The target was a helix-turn-helix domain-containing protein from Alicyclobacillus.

Target sequence: MKQPKLRQLTHRAQNGDQDAIVQIIQRLMPLIKKYSHHNEDDEVELMLWVTQAVRRYKPNTTWGRDELRRWQERSR

Starting nanobody (VHH), numbered sequentially along the chain: QVQLVESGGGLVQPGGRLRLSCAASGFRTIAPTMQWYRQSPGTERELVAAIDVLLGTTDYGDSVKGRFTISRDNAKTTVYLEMNSLKPEDTATYYCSAEYRDRLYWGRGTQVTVSS

Modelled complex:
């Protein structure tokens, strides 16, 4: 049986499906462990980043401009 | 100490090609999102391209879509910008940026000049 694509899981998570966010983290856990060098605090930091990124994901191509604006507004 | 260092800029003729690199160091973990911006004198800094390595998404400025490609070497934490079909309007200082631990970091920039 095919696993859902990461994009499909992201849309489900944005619509309130908590199982989708768990599946995203599980799918990304090998990368998270690799880039945190198996440090538990860094693993938590990357997992938090993933949950926030899923919340901010937009299906169109303006995501990068939205990120710059977000940072500029935080600096004010 | 976090550092972003751009390279690969230079002088090129219209229609030419360049590849920019951004070497990232000093991050304890990978910075999941990295970006290229550019700025010409008298203008505001504008998005050129963005990449998110964990979610696998990219974004491009409208004026460069179809001509520029952002990519990332996960093994080296290096981000690339492949620029094709360059136009005089692409002349600018190109900056690499990254979000890391609630801060936005910038490199010093690399100059790209497209002129005959």
């Amino acid at each position: 049986m095919k696993q859902p694509k990461l994009r499909q899981l992201t849309h489900r998570a944005q619509n309130g499906d908590q199982d989708a966010i768990v599946q995203i983290i599980q799918r990304l856990m090998p990368l998270i462990k690799k880039y945190s060098h198996h440090n538990e605090d860094d693993e938590v930091e990357l997992m938090l980043w993933v949950t926030q990124a899923v919340r901010r994901y937009k299906p169109n191509t303006t995501w990068g401009r939205d990120e710059l604006r977000r940072w500029q507004e935080r600096s004010r | 100490q976090v550092q972003l260092v751009e390279s690969g800029g230079g002088l090129v003729q219209p229609g030419g090609r360049l590849r920019l690199s951004c070497a990232a160091s000093g991050f304890r973990t990978i910075a999941p999102t990295m970006q290229w911006y550019r700025q010409s004198p008298g203008t505001e800094r504008e998005l050129v391209a963005a990449i998110d390595v964990l979610l696998g998404t990219t974004d491009y400025g409208d004026s460069v879509k179809g001509r520029f490609t952002i990519s990332r070497d996960n093994a080296k934490t290096t981000v690339y910008l492949e620029m094709n079909s360059l136009k005089p309007e692409d002349t600018a200082t190109y900056y690499c940026s990254a979000e890391y631990r609630d801060r936005l970091y910038w490199g010093r920039g690399t100059q790209v000049t497209v002129s005959s």

All structures and binding outcomes here are a model's predictions, not measurements.

## Step 1: P32G/L54F/D59E

In the binder's CDR1, P32 rested against target W49. In CDR2, L54 touched target L31 and W49, while D59 lay along target T61, T62 and W63, hydrogen bonding to the backbone from T62 to G64.

Predicted affinity was higher, and this became the working design. F54 reached target L31, Y35, L46, W49 and V50, while G32 only grazed W49 and E59 kept just the W63 contact. The phenyl ring plausibly filled a hydrophobic pocket better than leucine, though no edit was isolated.

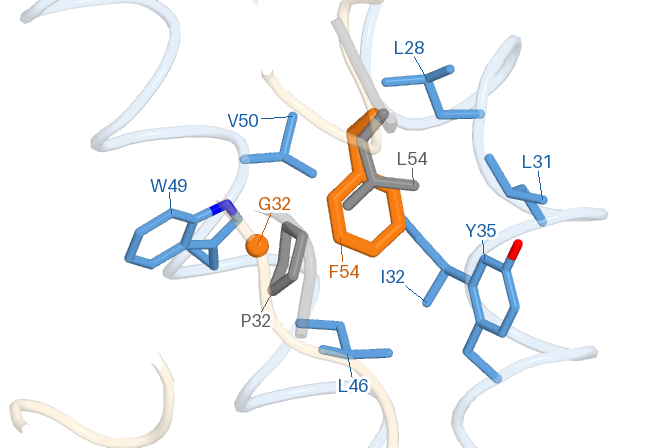
L54F and P32G near target L31, Y35, L46, W49 and V50, with old side chains gray, new ones orange and target residues blue. In every panel, a dashed line is a polar contact in that particular model; only those that persist from model to model count as bonds in the text.

## Step 2: T33G

Binder T33, in CDR1, sat against target W63. Removing its side chain left predicted affinity about the same, and the edit was not kept. G33 lost W63 and only brushed target W49, suggesting that threonine had contributed little.

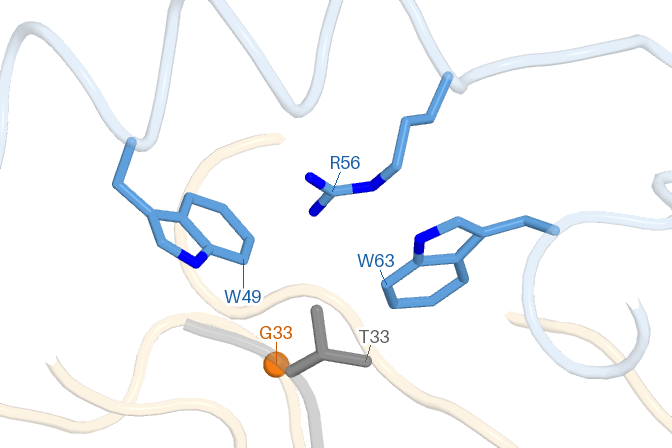
T33G with target W49, R56 and W63.

## Step 3: T33M

The same threonine, touching target W63, was changed to methionine. This was computed to be favorable and was carried forward. M33 contacted target W49 and E67 as well as W63. A long, flexible, nonpolar side chain probably bridged the tryptophans as neither threonine nor glycine could.

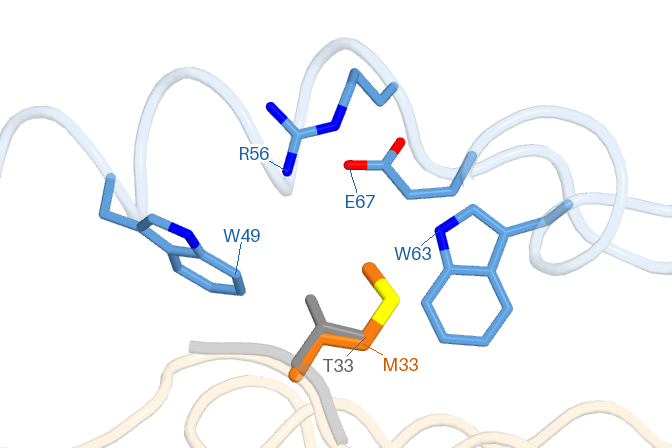
T33M with target W49, W63 and E67.

## Step 4: L55Y/R103Y/L104V

Binder L55, in CDR2, lay against target A53 and V54. In CDR3, R103 skimmed target W71 and L104 rested on it.

The variant was expected to be a far weaker binder and was dropped. The model could not place it reliably, so its contacts were unknown. Tyrosine may have been too bulky at 55, or valine too short at 104.

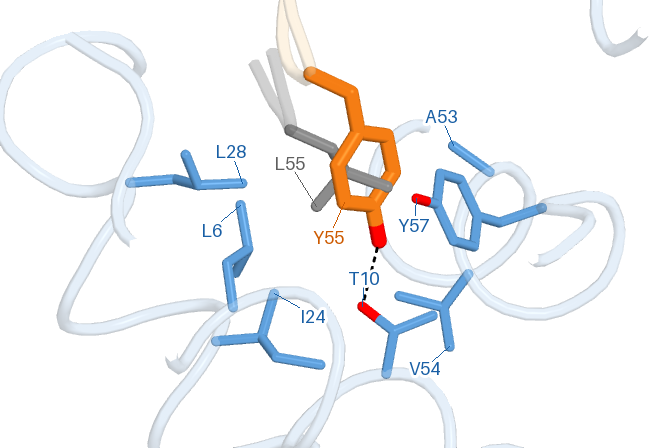
L55Y near target L28, A53, V54 and Y57.

## Step 5: F54L/E59D/D102S

Binder F54 occupied the pocket of target L31, I32, Y35, L46, W49 and V50. E59 touched target T62 and W63 and hydrogen bonded to the W63 and G64 backbone. D102, in CDR3, grazed target W71.

The predicted effect was strongly negative, and the edits were discarded. No dependable complex emerged. Losing the phenyl ring was a plausible cause, although the starting design had docked with both L54 and D59.

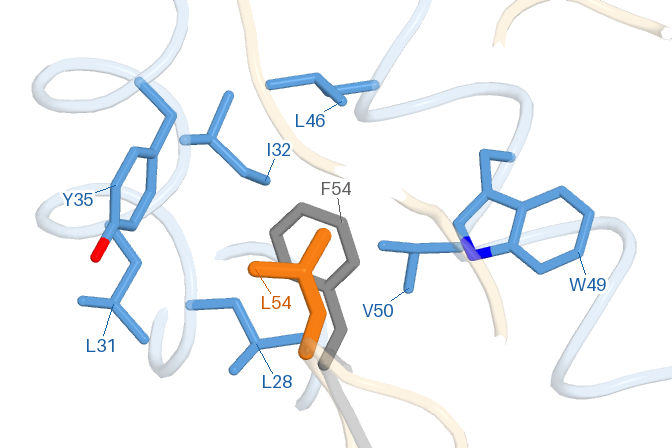
F54L among target L31, I32, Y35, L46, W49 and V50.

## Step 6: L104E

Binder L104 leaned on the ring of target W71. With glutamate there, predicted affinity was lower, so leucine stayed. E104 found no lasting partner, and binder M33, Y37 and A50 lost contacts with target E67, L68 and W63, respectively. A carboxylate was probably a poor cover for this nonpolar surface.

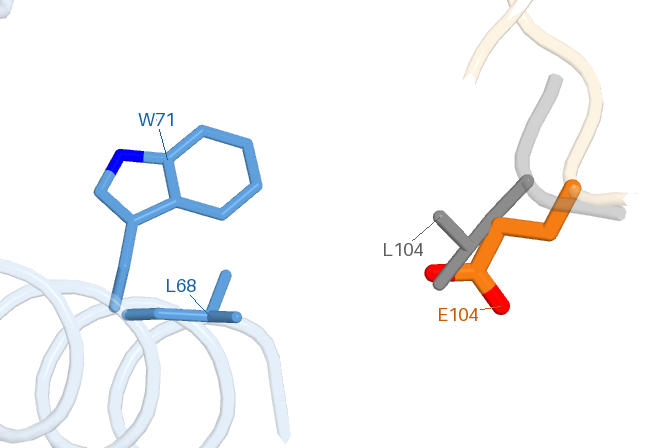
L104E with target L68 and W71.

## Step 7: E59G

Binder E59 ran beside target T62 and W63, hydrogen bonding to the backbone of W63 and G64. The predicted effect of glycine was neutral, and E59 was retained. The hydrogen bonds vanished, but binder D62 formed a salt bridge with target R65 and binder L47 reached target L68. Either these compensated or the glutamate had mattered little.

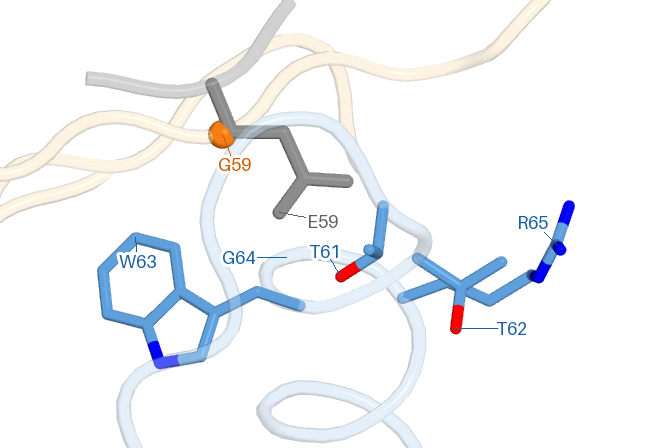
E59G with target T62, W63, G64 and R65.

## Step 8: R28Y/F54L/E59F

Binder R28, in CDR1, formed a salt bridge with target D42. F54 sat in the pocket by target Y35 and W49, and E59 bonded to the target backbone at W63 and G64.

Predicted affinity was far lower, and the working design was unchanged. The binding mode was too uncertain to read. Sharing F54L with step 5 added suspicion to that edit, but the lost arginine or the bulky F59 could also have been responsible.

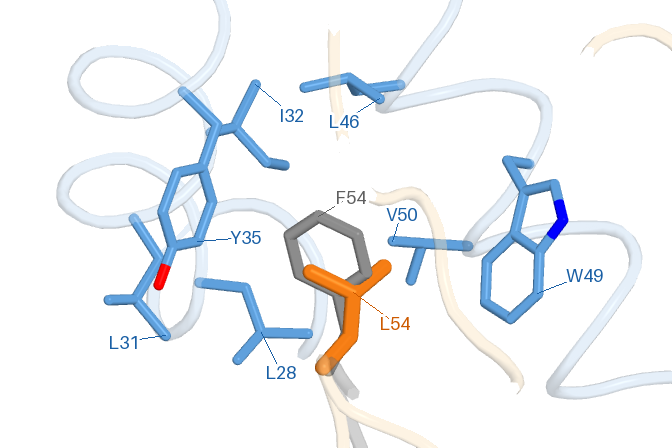
F54L among target L31, Y35, L46 and W49, with the variant laid onto the earlier design's pose.

## Step 9: R28E

This edit reversed the charge of binder R28, the salt-bridge partner of target D42. It was computed to be unfavorable and was not kept. E28 made only a backbone hydrogen bond to target H37, and several distant contacts loosened. Like charges at this acidic patch probably replaced attraction with repulsion.

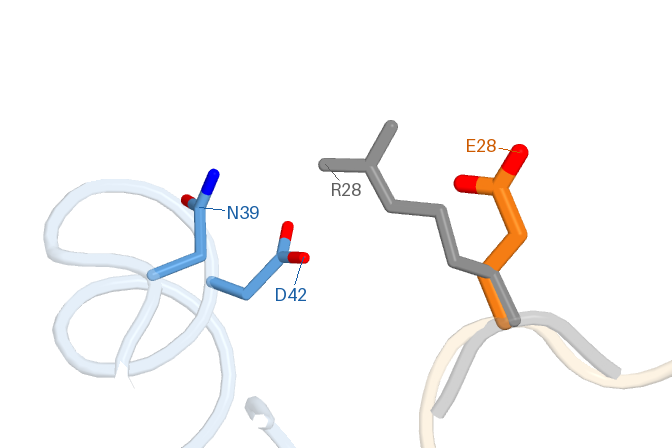
R28E with target N39 and D42.

## Step 10: I51L

Binder I51, in CDR2, made only glancing contact with target W63. Predicted affinity was essentially unchanged, and the edit was set aside. L51 had no consistent target contact, as might be expected of a position outside the binding surface.

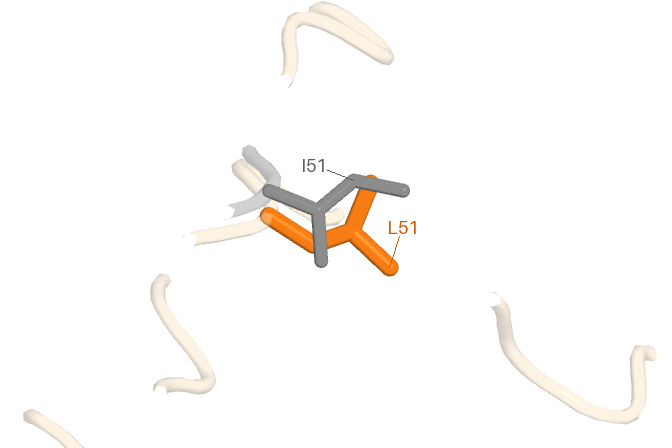
I51L, with no target residue close enough to be drawn.

## Step 11: D52E

Binder D52, in CDR2, rested against target W49. The glutamate variant was expected to be a stronger binder and became the working design. E52 hydrogen bonded to W49 and touched target A53. Binder E99 also gained a salt bridge with target R56 and a hydrogen bond to W71, while M33 lost target E67. The extra methylene likely brought the carboxylate within reach of the indole NH of W49.

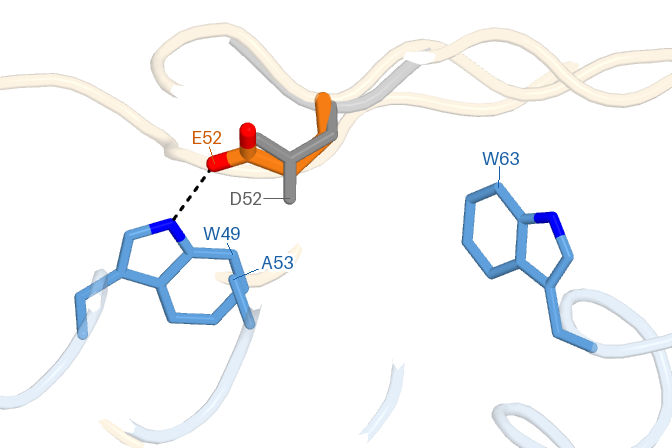
D52E with target W49, A53 and W63.

## Step 12: F54Y/R101N

Binder F54 was surrounded by the target's hydrophobic pocket, and R101, in CDR3, formed salt bridges with target D42 and E45.

The pair was computed to be highly unfavorable and was rejected. No trustworthy pose was obtained. Burying a hydroxyl among nonpolar residues and removing a positive charge from the acidic patch could each have been costly.

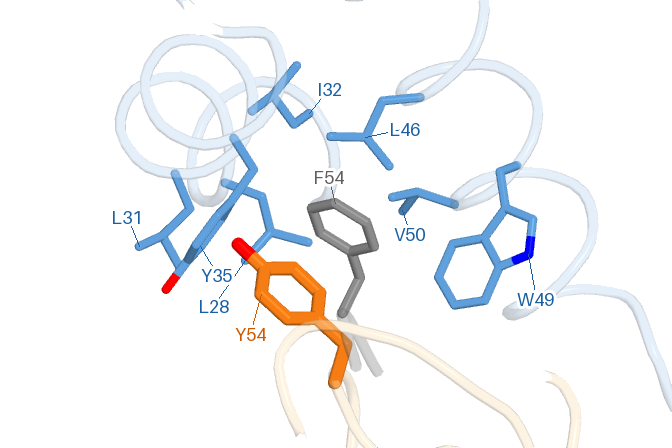
F54Y among target L31, I32, Y35, L46, W49 and V50.

## Step 13: T29D/G32S/T57D

In CDR1, binder T29 touched target Y35, D42 and L46 and hydrogen bonded to E45, while G32 brushed target W49. In CDR2, T57 lay against target Y57.

Predicted affinity fell sharply, and none of the edits was kept. The model settled on no convincing arrangement. An aspartate beside target D42 and E45 might have been repelled, but the other edits could not be excluded.

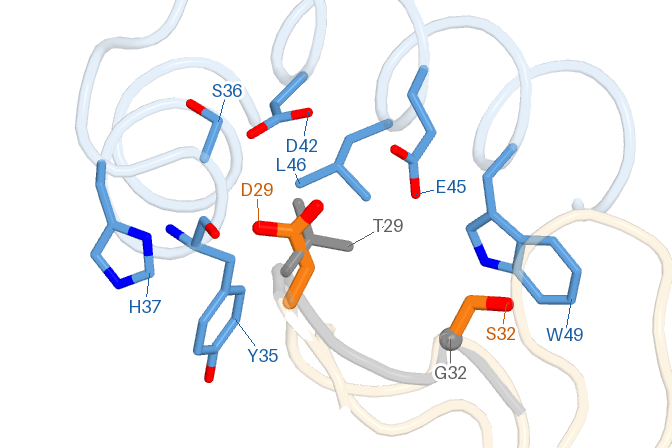
T29D and G32S near target Y35, D42, E45 and W49, with the variant laid onto the earlier design's pose.

## Step 14: I30W

Binder I30, in CDR1, sat against target Y35. Tryptophan had a large negative predicted effect and was not adopted. W30 still touched Y35, binder N74 gained a backbone hydrogen bond to it, and binder E99 lost its hydrogen bond to target W71. These small shifts did not explain so large a drop; the bulky ring may have strained the loop.

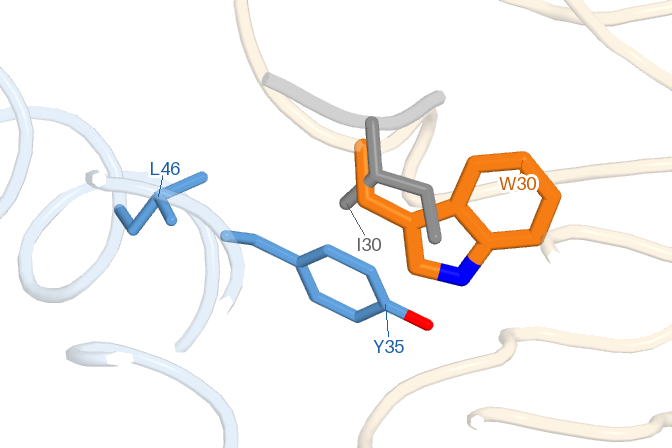
I30W with target Y35 and L46.

## Step 15: A50V/L55M

In CDR2, binder A50 touched target W63, and L55 covered target A53 and V54.

This variant was expected to be a weaker binder and was dropped. V50 kept W63, but M55 only skimmed target L6, T10, L28 and V54, and binder E59 lost its hydrogen bond to the W63 backbone. Methionine may have fitted less snugly than leucine, or valine may have crowded W63.

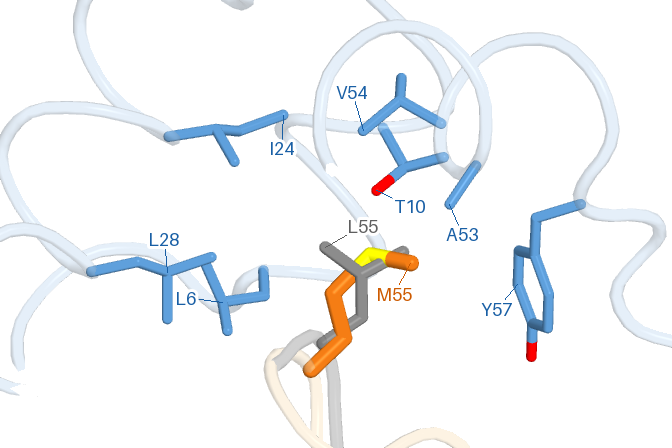
L55M near target L6, T10, L28, A53 and V54.

## Step 16: G32L/Y100T

Binder G32 lay just within reach of target W49, and Y100, in CDR3, grazed target E45.

Predicted affinity was much lower, so the working design stood. L32 pressed against W49, T100 had no regular partner, and the binder shifted on the target. Binder E99 lost its bonds to target R70 and W71, and E59 its bond to W63. Leucine may have wedged the surfaces apart, though Y100T could have contributed.

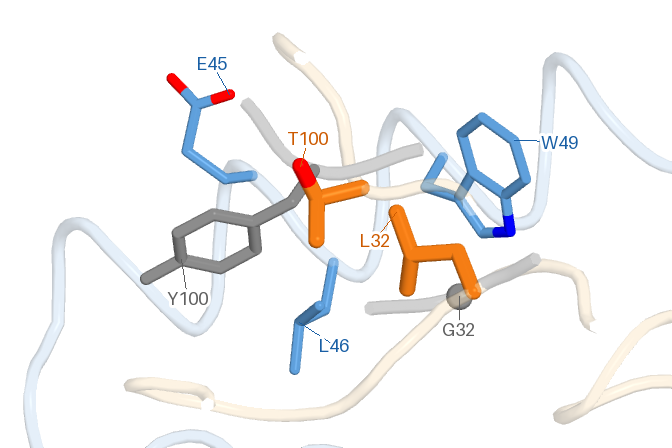
G32L and Y100T with target E45, L46 and W49.

## Step 17: A50H/D102W

Binder A50 touched target W63, while D102 rested on target W71 and formed a salt bridge with R74.

The computed effect was negligible, and neither edit was carried forward. H50 kept W63, and W102 reached target W49 and Q52 with a backbone hydrogen bond to R74. The new packing may have been offset by losing the salt bridge and the hydrogen bonds from binder E59 and E99 to target W63 and W71.

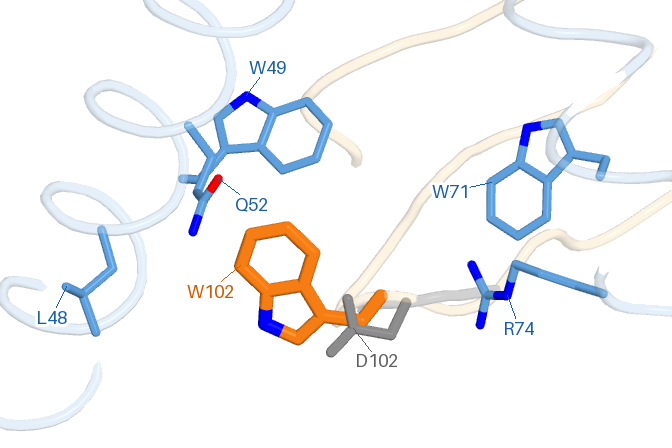
D102W with target W49, Q52, W71 and R74.

## Step 18: G32V/E59I/E99T

Binder G32 skimmed target W49, and E59 touched target W63 and bonded to its backbone. E99, in CDR3, contacted target W49, hydrogen bonded to W71 and formed salt bridges with R56 and R70, but also sat near the like-charged E67.

The combination was computed to be very unfavorable and was discarded. V32 met W49, I59 only brushed target N60 and T61, and T99 had no stable contact. Binder E52 also lost target A53. As in step 16, added bulk at 32 was a possible cause.

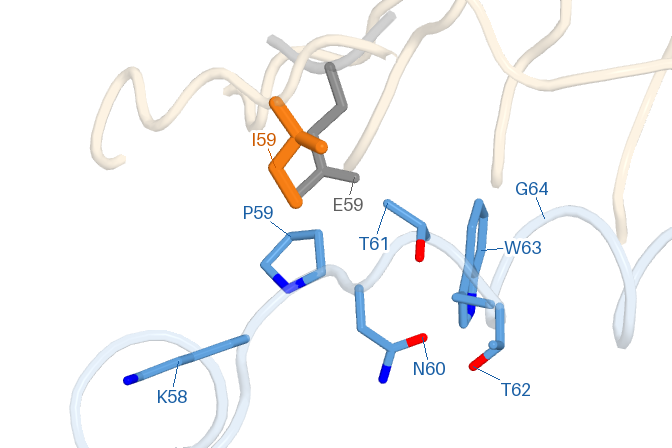
E59I near target N60, T61, W63 and G64.

## Step 19: I51L/E99T

Binder I51 had no persistent target contact. E99 touched target W49 and bonded to R56, R70 and W71, while lying close to the negative E67.

The predicted effect was positive, and both edits were kept. L51 stayed clear of the target, while T99 touched W49 and hydrogen bonded to E67. Since I51L had been neutral on an earlier design, E99T was the likelier contributor: replacing repulsion with a hydrogen bond may have outweighed the lost salt bridges. This also pointed to G32V or E59I as the trouble in step 18.

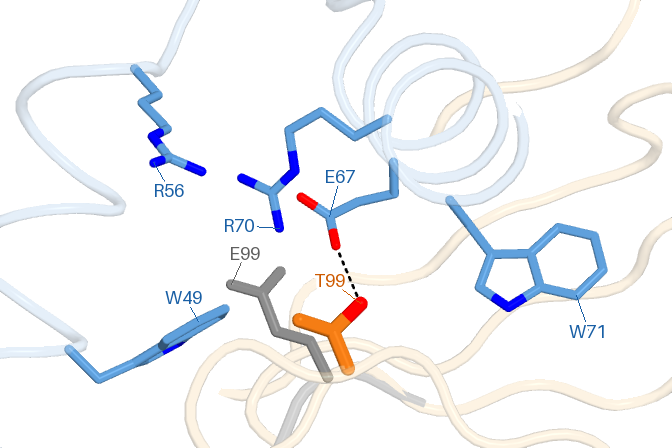
E99T with target W49, R56, E67, R70 and W71.

## Final design

The best design carried P32G/T33M/I51L/D52E/L54F/D59E/E99T. Its predicted affinity was far higher than that of the start, and its interface was modelled with confidence.

Final sequence: QVQLVESGGGLVQPGGRLRLSCAASGFRTIAGMMQWYRQSPGTERELVAALEVFLGTTEYGDSVKGRFTISRDNAKTTVYLEMNSLKPEDTATYYCSATYRDRLYWGRGTQVTVSS

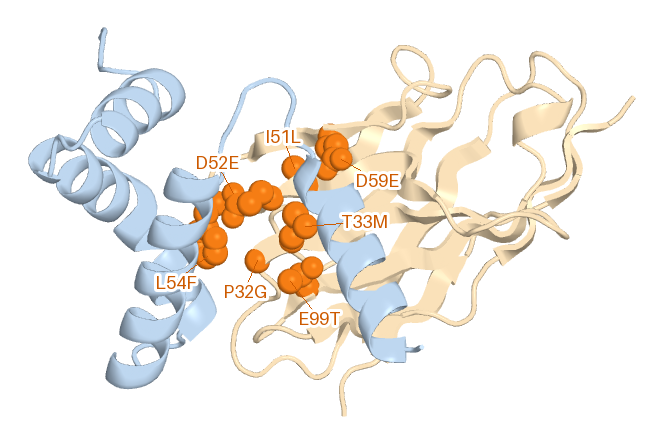
The final complex, with the target pale blue, the binder pale orange and the side chains that differ from the start as orange spheres.

## What the target wants

The predictions favored a hydrophobic core around target W49. Binder F54 filled the pocket of target L31, I32, Y35, L46, W49 and V50, M33 spanned target W49 and W63, and E52 was long enough to hydrogen bond to W49. Only the edits at 33 and 52 were shown to help on their own.

Around that core, the predictions favored arginine at binder 28, and probably 101, facing target D42 and E45. They favored leucine at 104 against target W71 and, less certainly, leucine at 55 and a small neutral hydrogen-bonding residue at 99 beside target E67. Binder framework residues Y37, L47 and W106 covered the target helix from G64 to W71. Positions 51, 59 and 102 tolerated some change.

The clearest things to avoid were glutamate at binder 28 or 104 and tryptophan at 30. Replacing F54 or enlarging G32 always accompanied large predicted losses, though only in combination with other edits.